Mutations in a minibinder against a nuclear transport factor 2 family protein

Target, a nuclear transport factor 2 family protein from unclassified Massilia: MPNHVPAEIADAEARLHEAMLASDLTVLDELIDHGLIFTNHLGQVFGKHDDLDTHRSGLLRLARMDPSEMRVVVDGDCAIVSVRVAVAGQFGRSPFSADLRYSRVWRRAPDGAWRLVAAHASEIRAPAP

Starting minibinder, 79 residues: NKEEKIEFEVEVDGEIYDVVVIIIDDEDAEDPDELEVHMYVGDDVEEFDIPKETLDSFIKFLKAYAEIFIQSILAKRAQ

Predicted starting complex, target first:
Amino acid sequence: MPNHVPAEIADAEARLHEAMLASDLTVLDELIDHGLIFTNHLGQVFGKHDDLDTHRSGLLRLARMDPSEMRVVVDGDCAIVSVRVAVAGQFGRSPFSADLRYSRVWRRAPDGAWRLVAAHASEIRAPAP
Amino acid sequence: NKEEKIEFEVEVDGEIYDVVVIIIDDEDAEDPDELEVHMYVGDDVEEFDIPKETLDSFIKFLKAYAEIFIQSILAKRAQ
Repeated sequence: MPNHVPAEIADAEARLHEAMLASDLTVLDELIDHGLIFTNHLGQVFGKHDDLDTHRSGLLRLARMDPSEMRVVVDGDCAIVSVRVAVAGQFGRSPFSADLRYSRVWRRAPDGAWRLVAAHASEIRAPAP
Repeated sequence: NKEEKIEFEVEVDGEIYDVVVIIIDDEDAEDPDELEVHMYVGDDVEEFDIPKETLDSFIKFLKAYAEIFIQSILAKRAQ
């Protein structure tokens, strides 16, 4: 079966990326569940407060987030997303770019809003010579 | 001044780098709610300020930030 991406999940993902690009703390606070478990590409685990602080500090400034290869499985009020994201930006004064694979879990709240409850990033690398 | 020193290793492209981070709470600073941060990798240094309230989160991000800093150093050397 072709991979189907429900519109409301595609919208949540797009809104998340737009908020990250803008460092929009208000929208990030709306989208991210208080119980967020985020694991980065180094295996470190962060919460919602940590994610907001990265943007609040002004240290992280994203210039590009280009999603591709999105796959979604929806089961009731839970959506599991796999998406490839090409990112570029700066941390402090240091420019960076990366090709990341995210696994994200969204949960629909009783009010109908989707909130991010989990995310795990892996780095997509070219094979070493 | 009150200073905190954090030392750790990070691997980039198969090479291990020693990182030293100095966090300074300067009593005479213009903004008392900010901390001065210096990140060293050998002779390379990056200096910046962070809000005090973000310190605990910043410490968690240090390895990822150091990876980015080292990649930037290596990219400049290849130019």

The target site includes a helix bearing Asp50, Asp53 and Arg56, the nonpolar Phe46, Leu59 and Leu60, and two strands joined by a loop, spanning Phe91 to Phe96. The binder faces it with its helix and fourth strand. All structures and changes in binding are computed, not measured. Each design is compared with the parent, the best design up to that point.

The first design, E46M, replaces a fourth-strand glutamate that hydrogen-bonds to target Ser94 and the Arg93 backbone. With this mutation, the complex is predicted to form more readily. Met46 gives up those bonds and rests against target Phe91, joined by binder Met39 and Phe48, so a nonpolar cluster probably outweighs the lost polar contacts. This design becomes the parent.

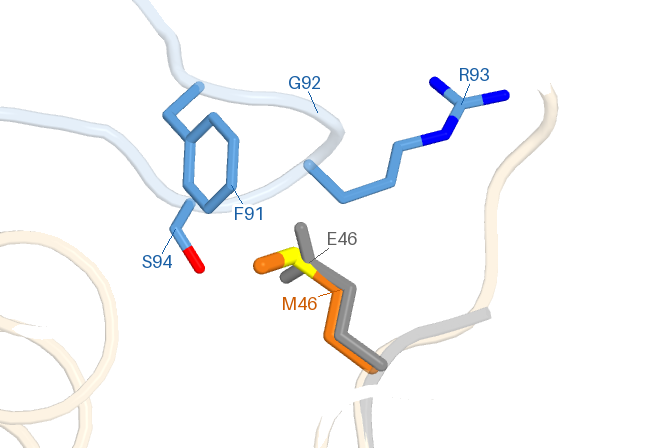
E46M, with the old side chain in gray, the new one in orange, and target Phe91, Gly92, Arg93 and Ser94 in blue. Each close-up shows one of several predicted models, with close polar atoms joined by dashes; the discussion ignores those that don't recur across predictions.

E53D shortens a helix residue that lies against target Arg56. The variant probably binds about equally well. Asp53 forms a salt bridge with that arginine, perhaps too exposed to water to add much, and the parent stays.

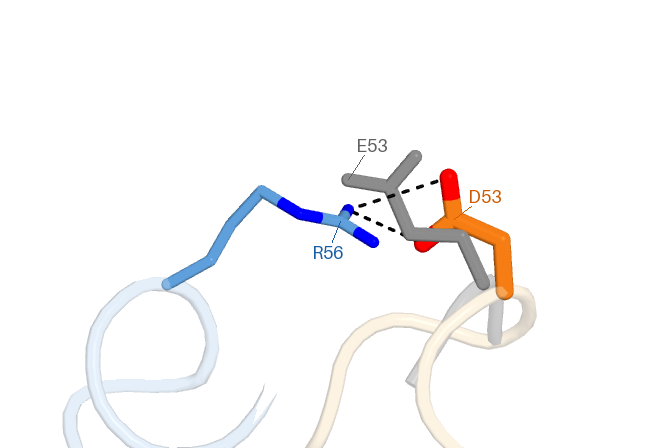
E53D beside target Arg56.

S72D changes a helix serine in contact with target Ser94. It is likely an improvement. Asp72 adds a hydrogen bond to Ser94, plausibly because a carboxylate reaches farther and is a good acceptor. The mutation is carried forward with E46M.

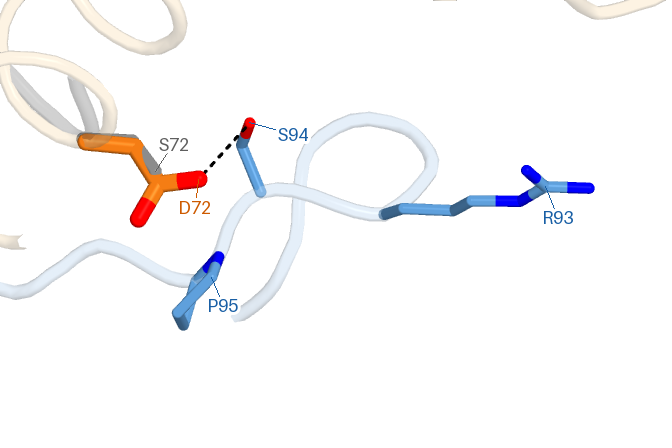
S72D with target Arg93, Ser94 and Pro95.

F48L+I68W alters a strand residue touching target Leu59 and Phe91 and a helix residue touching target Phe91 and Phe96. The pair makes for a far worse predicted binder and is dropped. Both positions keep those partners and Trp68 also reaches target Leu60, but binder Met39 leaves Phe91, among other losses. The bulky indole may disturb the cluster, although this design cannot separate the two mutations.

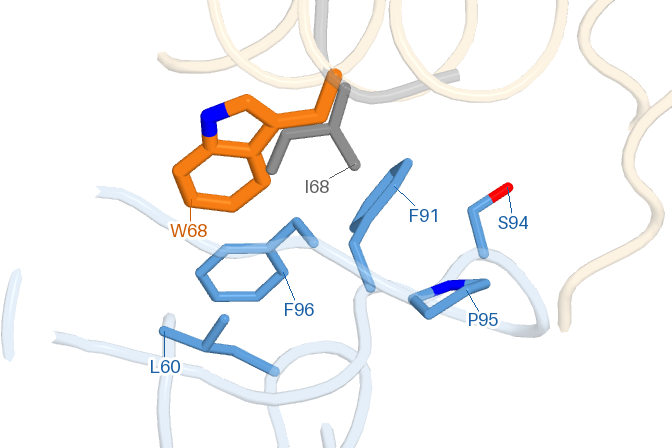
I68W with target Leu60, Phe91 and Phe96.

In F61M+K63P, both on the helix, the original phenylalanine contacts target Phe46, Asp50 and Thr54, while the lysine only grazes target Leu42 and Gln44. The complex is expected to form more readily, and both mutations join the parent. Met61 retains only Phe46, Pro63 settles against Gln44, and binder Tyr65 gains target Leu60. The helix may seat better, despite proline's usual cost in helices, but neither mutation can be credited alone.

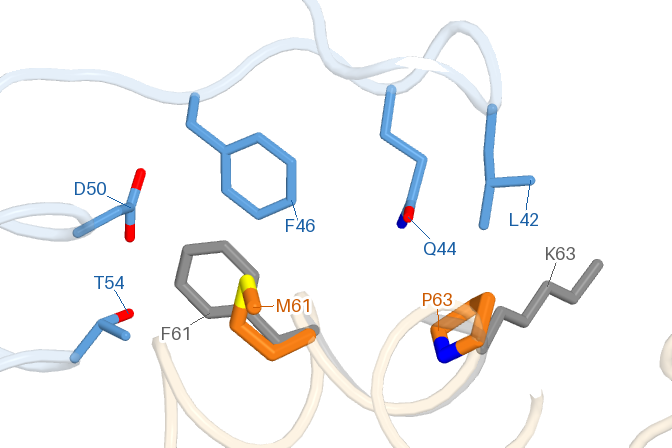
F61M+K63P with target Leu42, Gln44, Phe46, Asp50 and Thr54.

E9K reverses a charge on the first strand, at a position with no lasting target contact. The variant probably binds about as well as the parent and is not kept. Lys9 finds no partner either, which would explain the indifference.

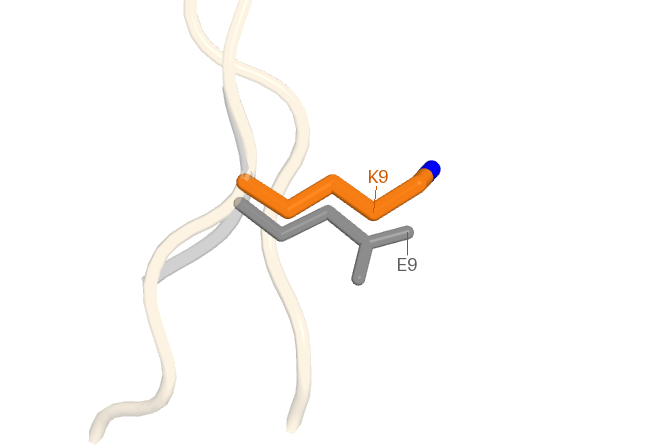
E9K, with no target residue near enough to draw.

E67T removes a helix glutamate that hydrogen-bonds to target His41 but sits near the like charge of target Glu123. It is likely a wash, and the parent stands. Thr67 merely brushes target Leu42; relief from repulsion may offset the lost bond.

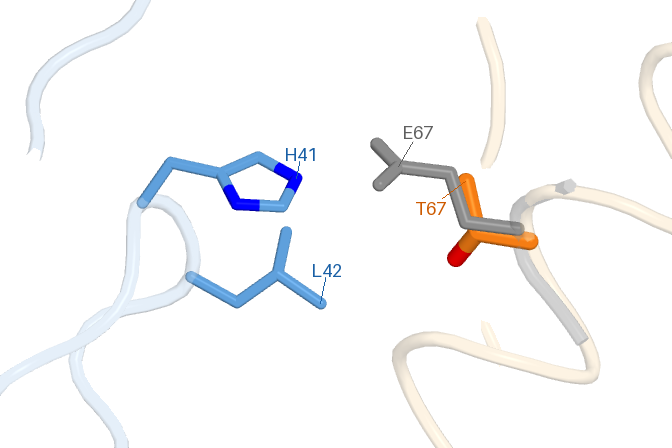
E67T with target His41 and Leu42.

F48L, now alone, replaces the ring lying against target Leu59 and Phe91. It makes for an essentially unchanged binder in the prediction and is not adopted. Leucine reaches both partners, so an aromatic ring seems unnecessary here. Suspicion for the earlier loss shifts toward I68W, although the parent has since changed.

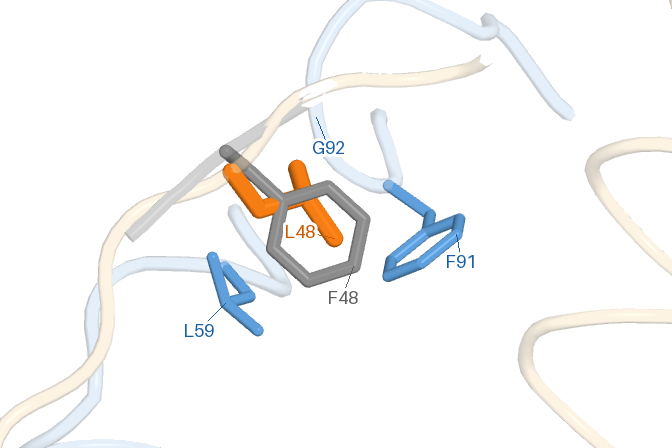
F48L with target Leu59, Phe91 and Gly92.

S57L replaces a binder helix serine that hydrogen-bonds to target Asp50 and Asp53. The complex is predicted to form far less readily, so the serine stays. Leu57 touches both aspartates and target Thr54 and Leu59, but the binder shifts: its Met39 and Met46 lose Phe91, and its Phe48 loses Leu59. A larger, nonpolar side chain probably deprives the carboxylates of a donor and pushes the binder out of place.

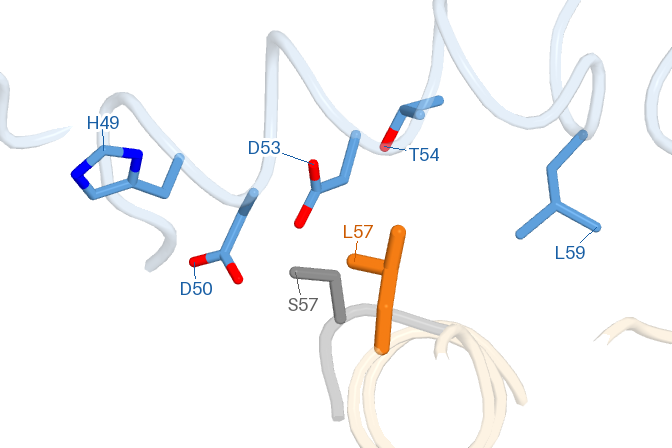
S57L with target Asp50, Asp53, Thr54 and Leu59.

T54E changes a binder helix threonine that leans on target Asp53. The variant probably binds about equally well and is set aside. Glu54 extends to target Arg56 and Ser57, but repulsion from Asp53 and the loss of contact between binder Pro51 and target Ser57 may cancel the gain.

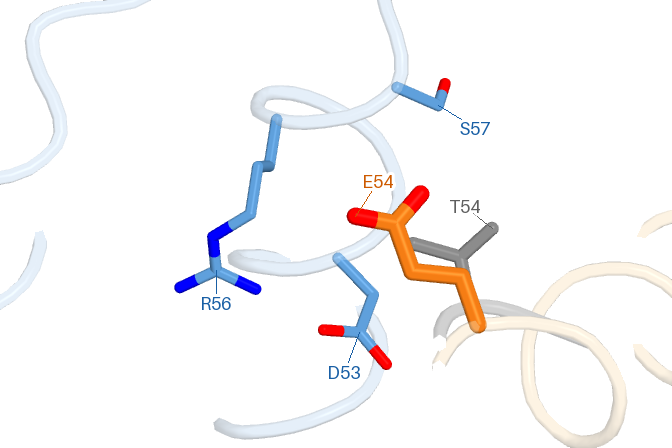
T54E with target Asp53, Arg56 and Ser57.

M46K+T54V replaces the methionine against target Phe91 and the same threonine beside target Asp53. The pair is likely neutral, leaving the parent in place. Lys46 still lies along Phe91 and hydrogen-bonds to its backbone and to target Ser94, while Val54 adds target Arg56 and Ser57. Lysine's long hydrocarbon stem may stand in for methionine, though opposing effects of the two mutations cannot be excluded.

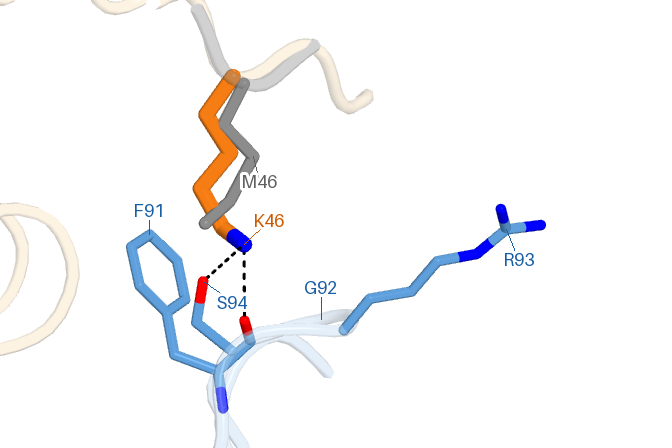
M46K with target Phe91, Gly92, Arg93 and Ser94.

M39K changes a third-strand methionine that also contacts target Phe91. It makes for a much worse predicted binder and is discarded. Lys39 hardly reaches the ring, binder Met46 and Phe48 lose it, and binder Tyr65 loses target Leu59. A charge here appears to break up the nonpolar cluster.

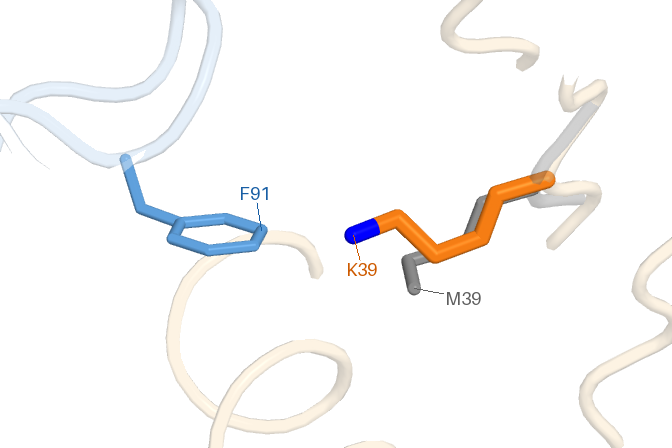
M39K beside target Phe91.

D49S alters a fourth-strand aspartate with only a glancing contact to target Leu59. The complex is expected to form as readily as before, and the parent is retained. Ser49 is equally peripheral, which probably accounts for the result.

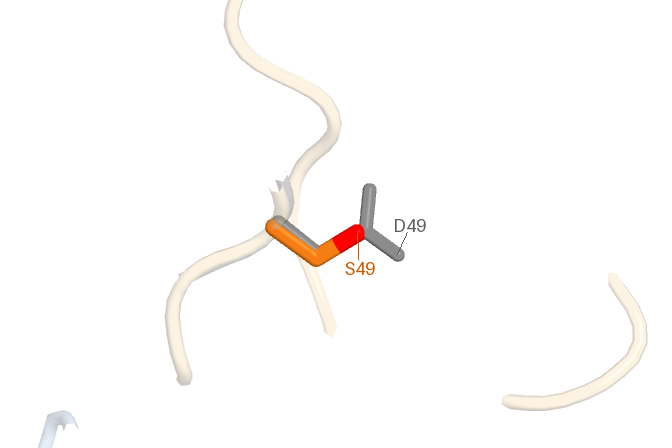
D49S, with no target residue near enough to draw.

I68M replaces the helix isoleucine that meets target Phe91, Ser94 and Phe96. The variant probably binds about as well and is not carried forward. Met68 trades Ser94 for target Leu60, binder Phe69 gains Phe91, and binder Tyr65 loses Leu60. A flexible nonpolar chain seems to redistribute the contacts without net benefit.

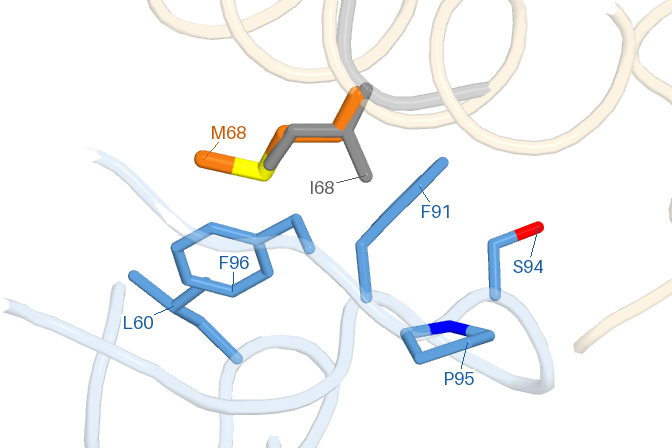
I68M with target Leu60, Phe91, Ser94 and Phe96.

Y65I+I68W changes that isoleucine along with a helix tyrosine spanning target Leu59, Leu60 and Phe91. The pair is likely a large setback and is not kept. Ile65 holds only Phe91, Trp68 touches Phe91 and Phe96, and binder Met39, Met46 and Phe48 all leave Phe91. Both designs containing Trp68 fare poorly, consistent with crowding, but tryptophan is never tested alone and losing the tyrosine may also matter.

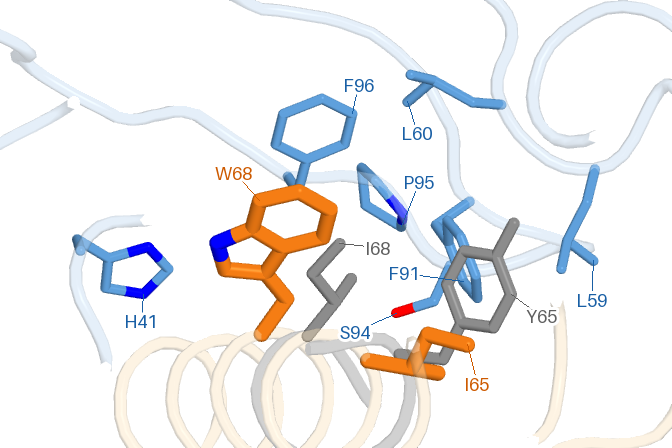
Y65I+I68W with target Leu59, Leu60, Phe91 and Phe96.

K60Y+D72S removes the aspartate bonded to target Ser94 and a helix lysine that touches target Phe46 and forms a salt bridge with target Asp50. The pair makes for a far worse modelled binder and is rejected. Tyr60 keeps a backbone hydrogen bond to target Gln44 and adds a bond to the target's Val45 backbone, but the salt bridge is gone. Ser72 only skims target Ser94 and Pro95, and binder Met39 and Phe48 lose Phe91. Undoing the favorable S72D probably contributes, as may the lost charge pair.

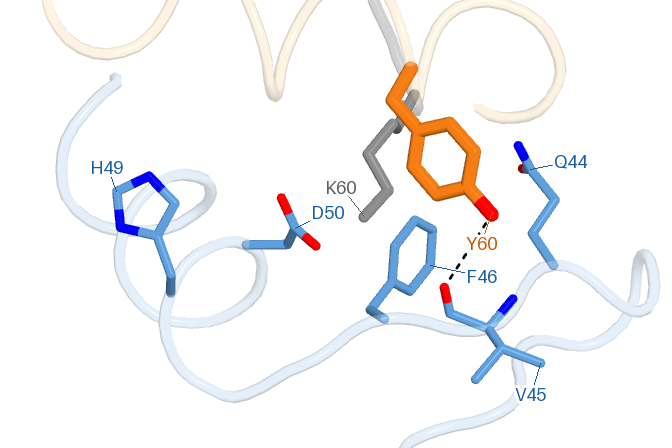
K60Y with target Gln44, Val45, Phe46 and Asp50.

The best design overall is E46M+F61M+K63P+S72D, predicted to bind far better than the start, with a confidently modelled interface: NKEEKIEFEVEVDGEIYDVVVIIIDDEDAEDPDELEVHMYVGDDVMEFDIPKETLDSFIKMLPAYAEIFIQDILAKRAQ

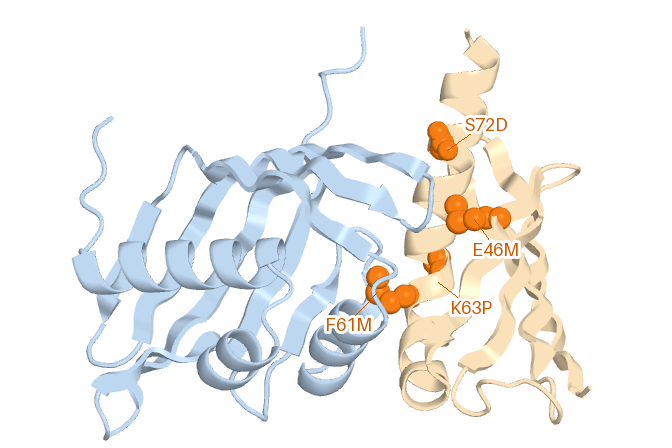
The final complex, with the target in pale blue, the binder in pale orange and the side chains that differ from the start as orange spheres.

The predictions favor a binder that covers target Phe91 and the nearby Leu59, Leu60 and Phe96 with nonpolar side chains, here Met39, Met46, Phe48, Ile50, Phe58, Tyr65 and Ile68. Leucine serves at binder position 48 and methionine at 68, and lysine is tolerated at 46, at least alongside T54V. Binder Met61 and Pro63, against target Phe46 and Gln44, are favored as a pair.

Around this core, the predictions favor a small hydrogen-bond donor at binder position 57 for target Asp50 and Asp53, a carboxylate at 72 for target Ser94, and probably a positive charge at 60 for Asp50. The mutations tried at binder positions 9, 49, 53, 54 and 67 matter little. The changes to avoid are lysine at 39, a bulky nonpolar residue at 57 and, on the evidence of paired mutations only, tryptophan at 68 or the loss of Tyr65 or Lys60.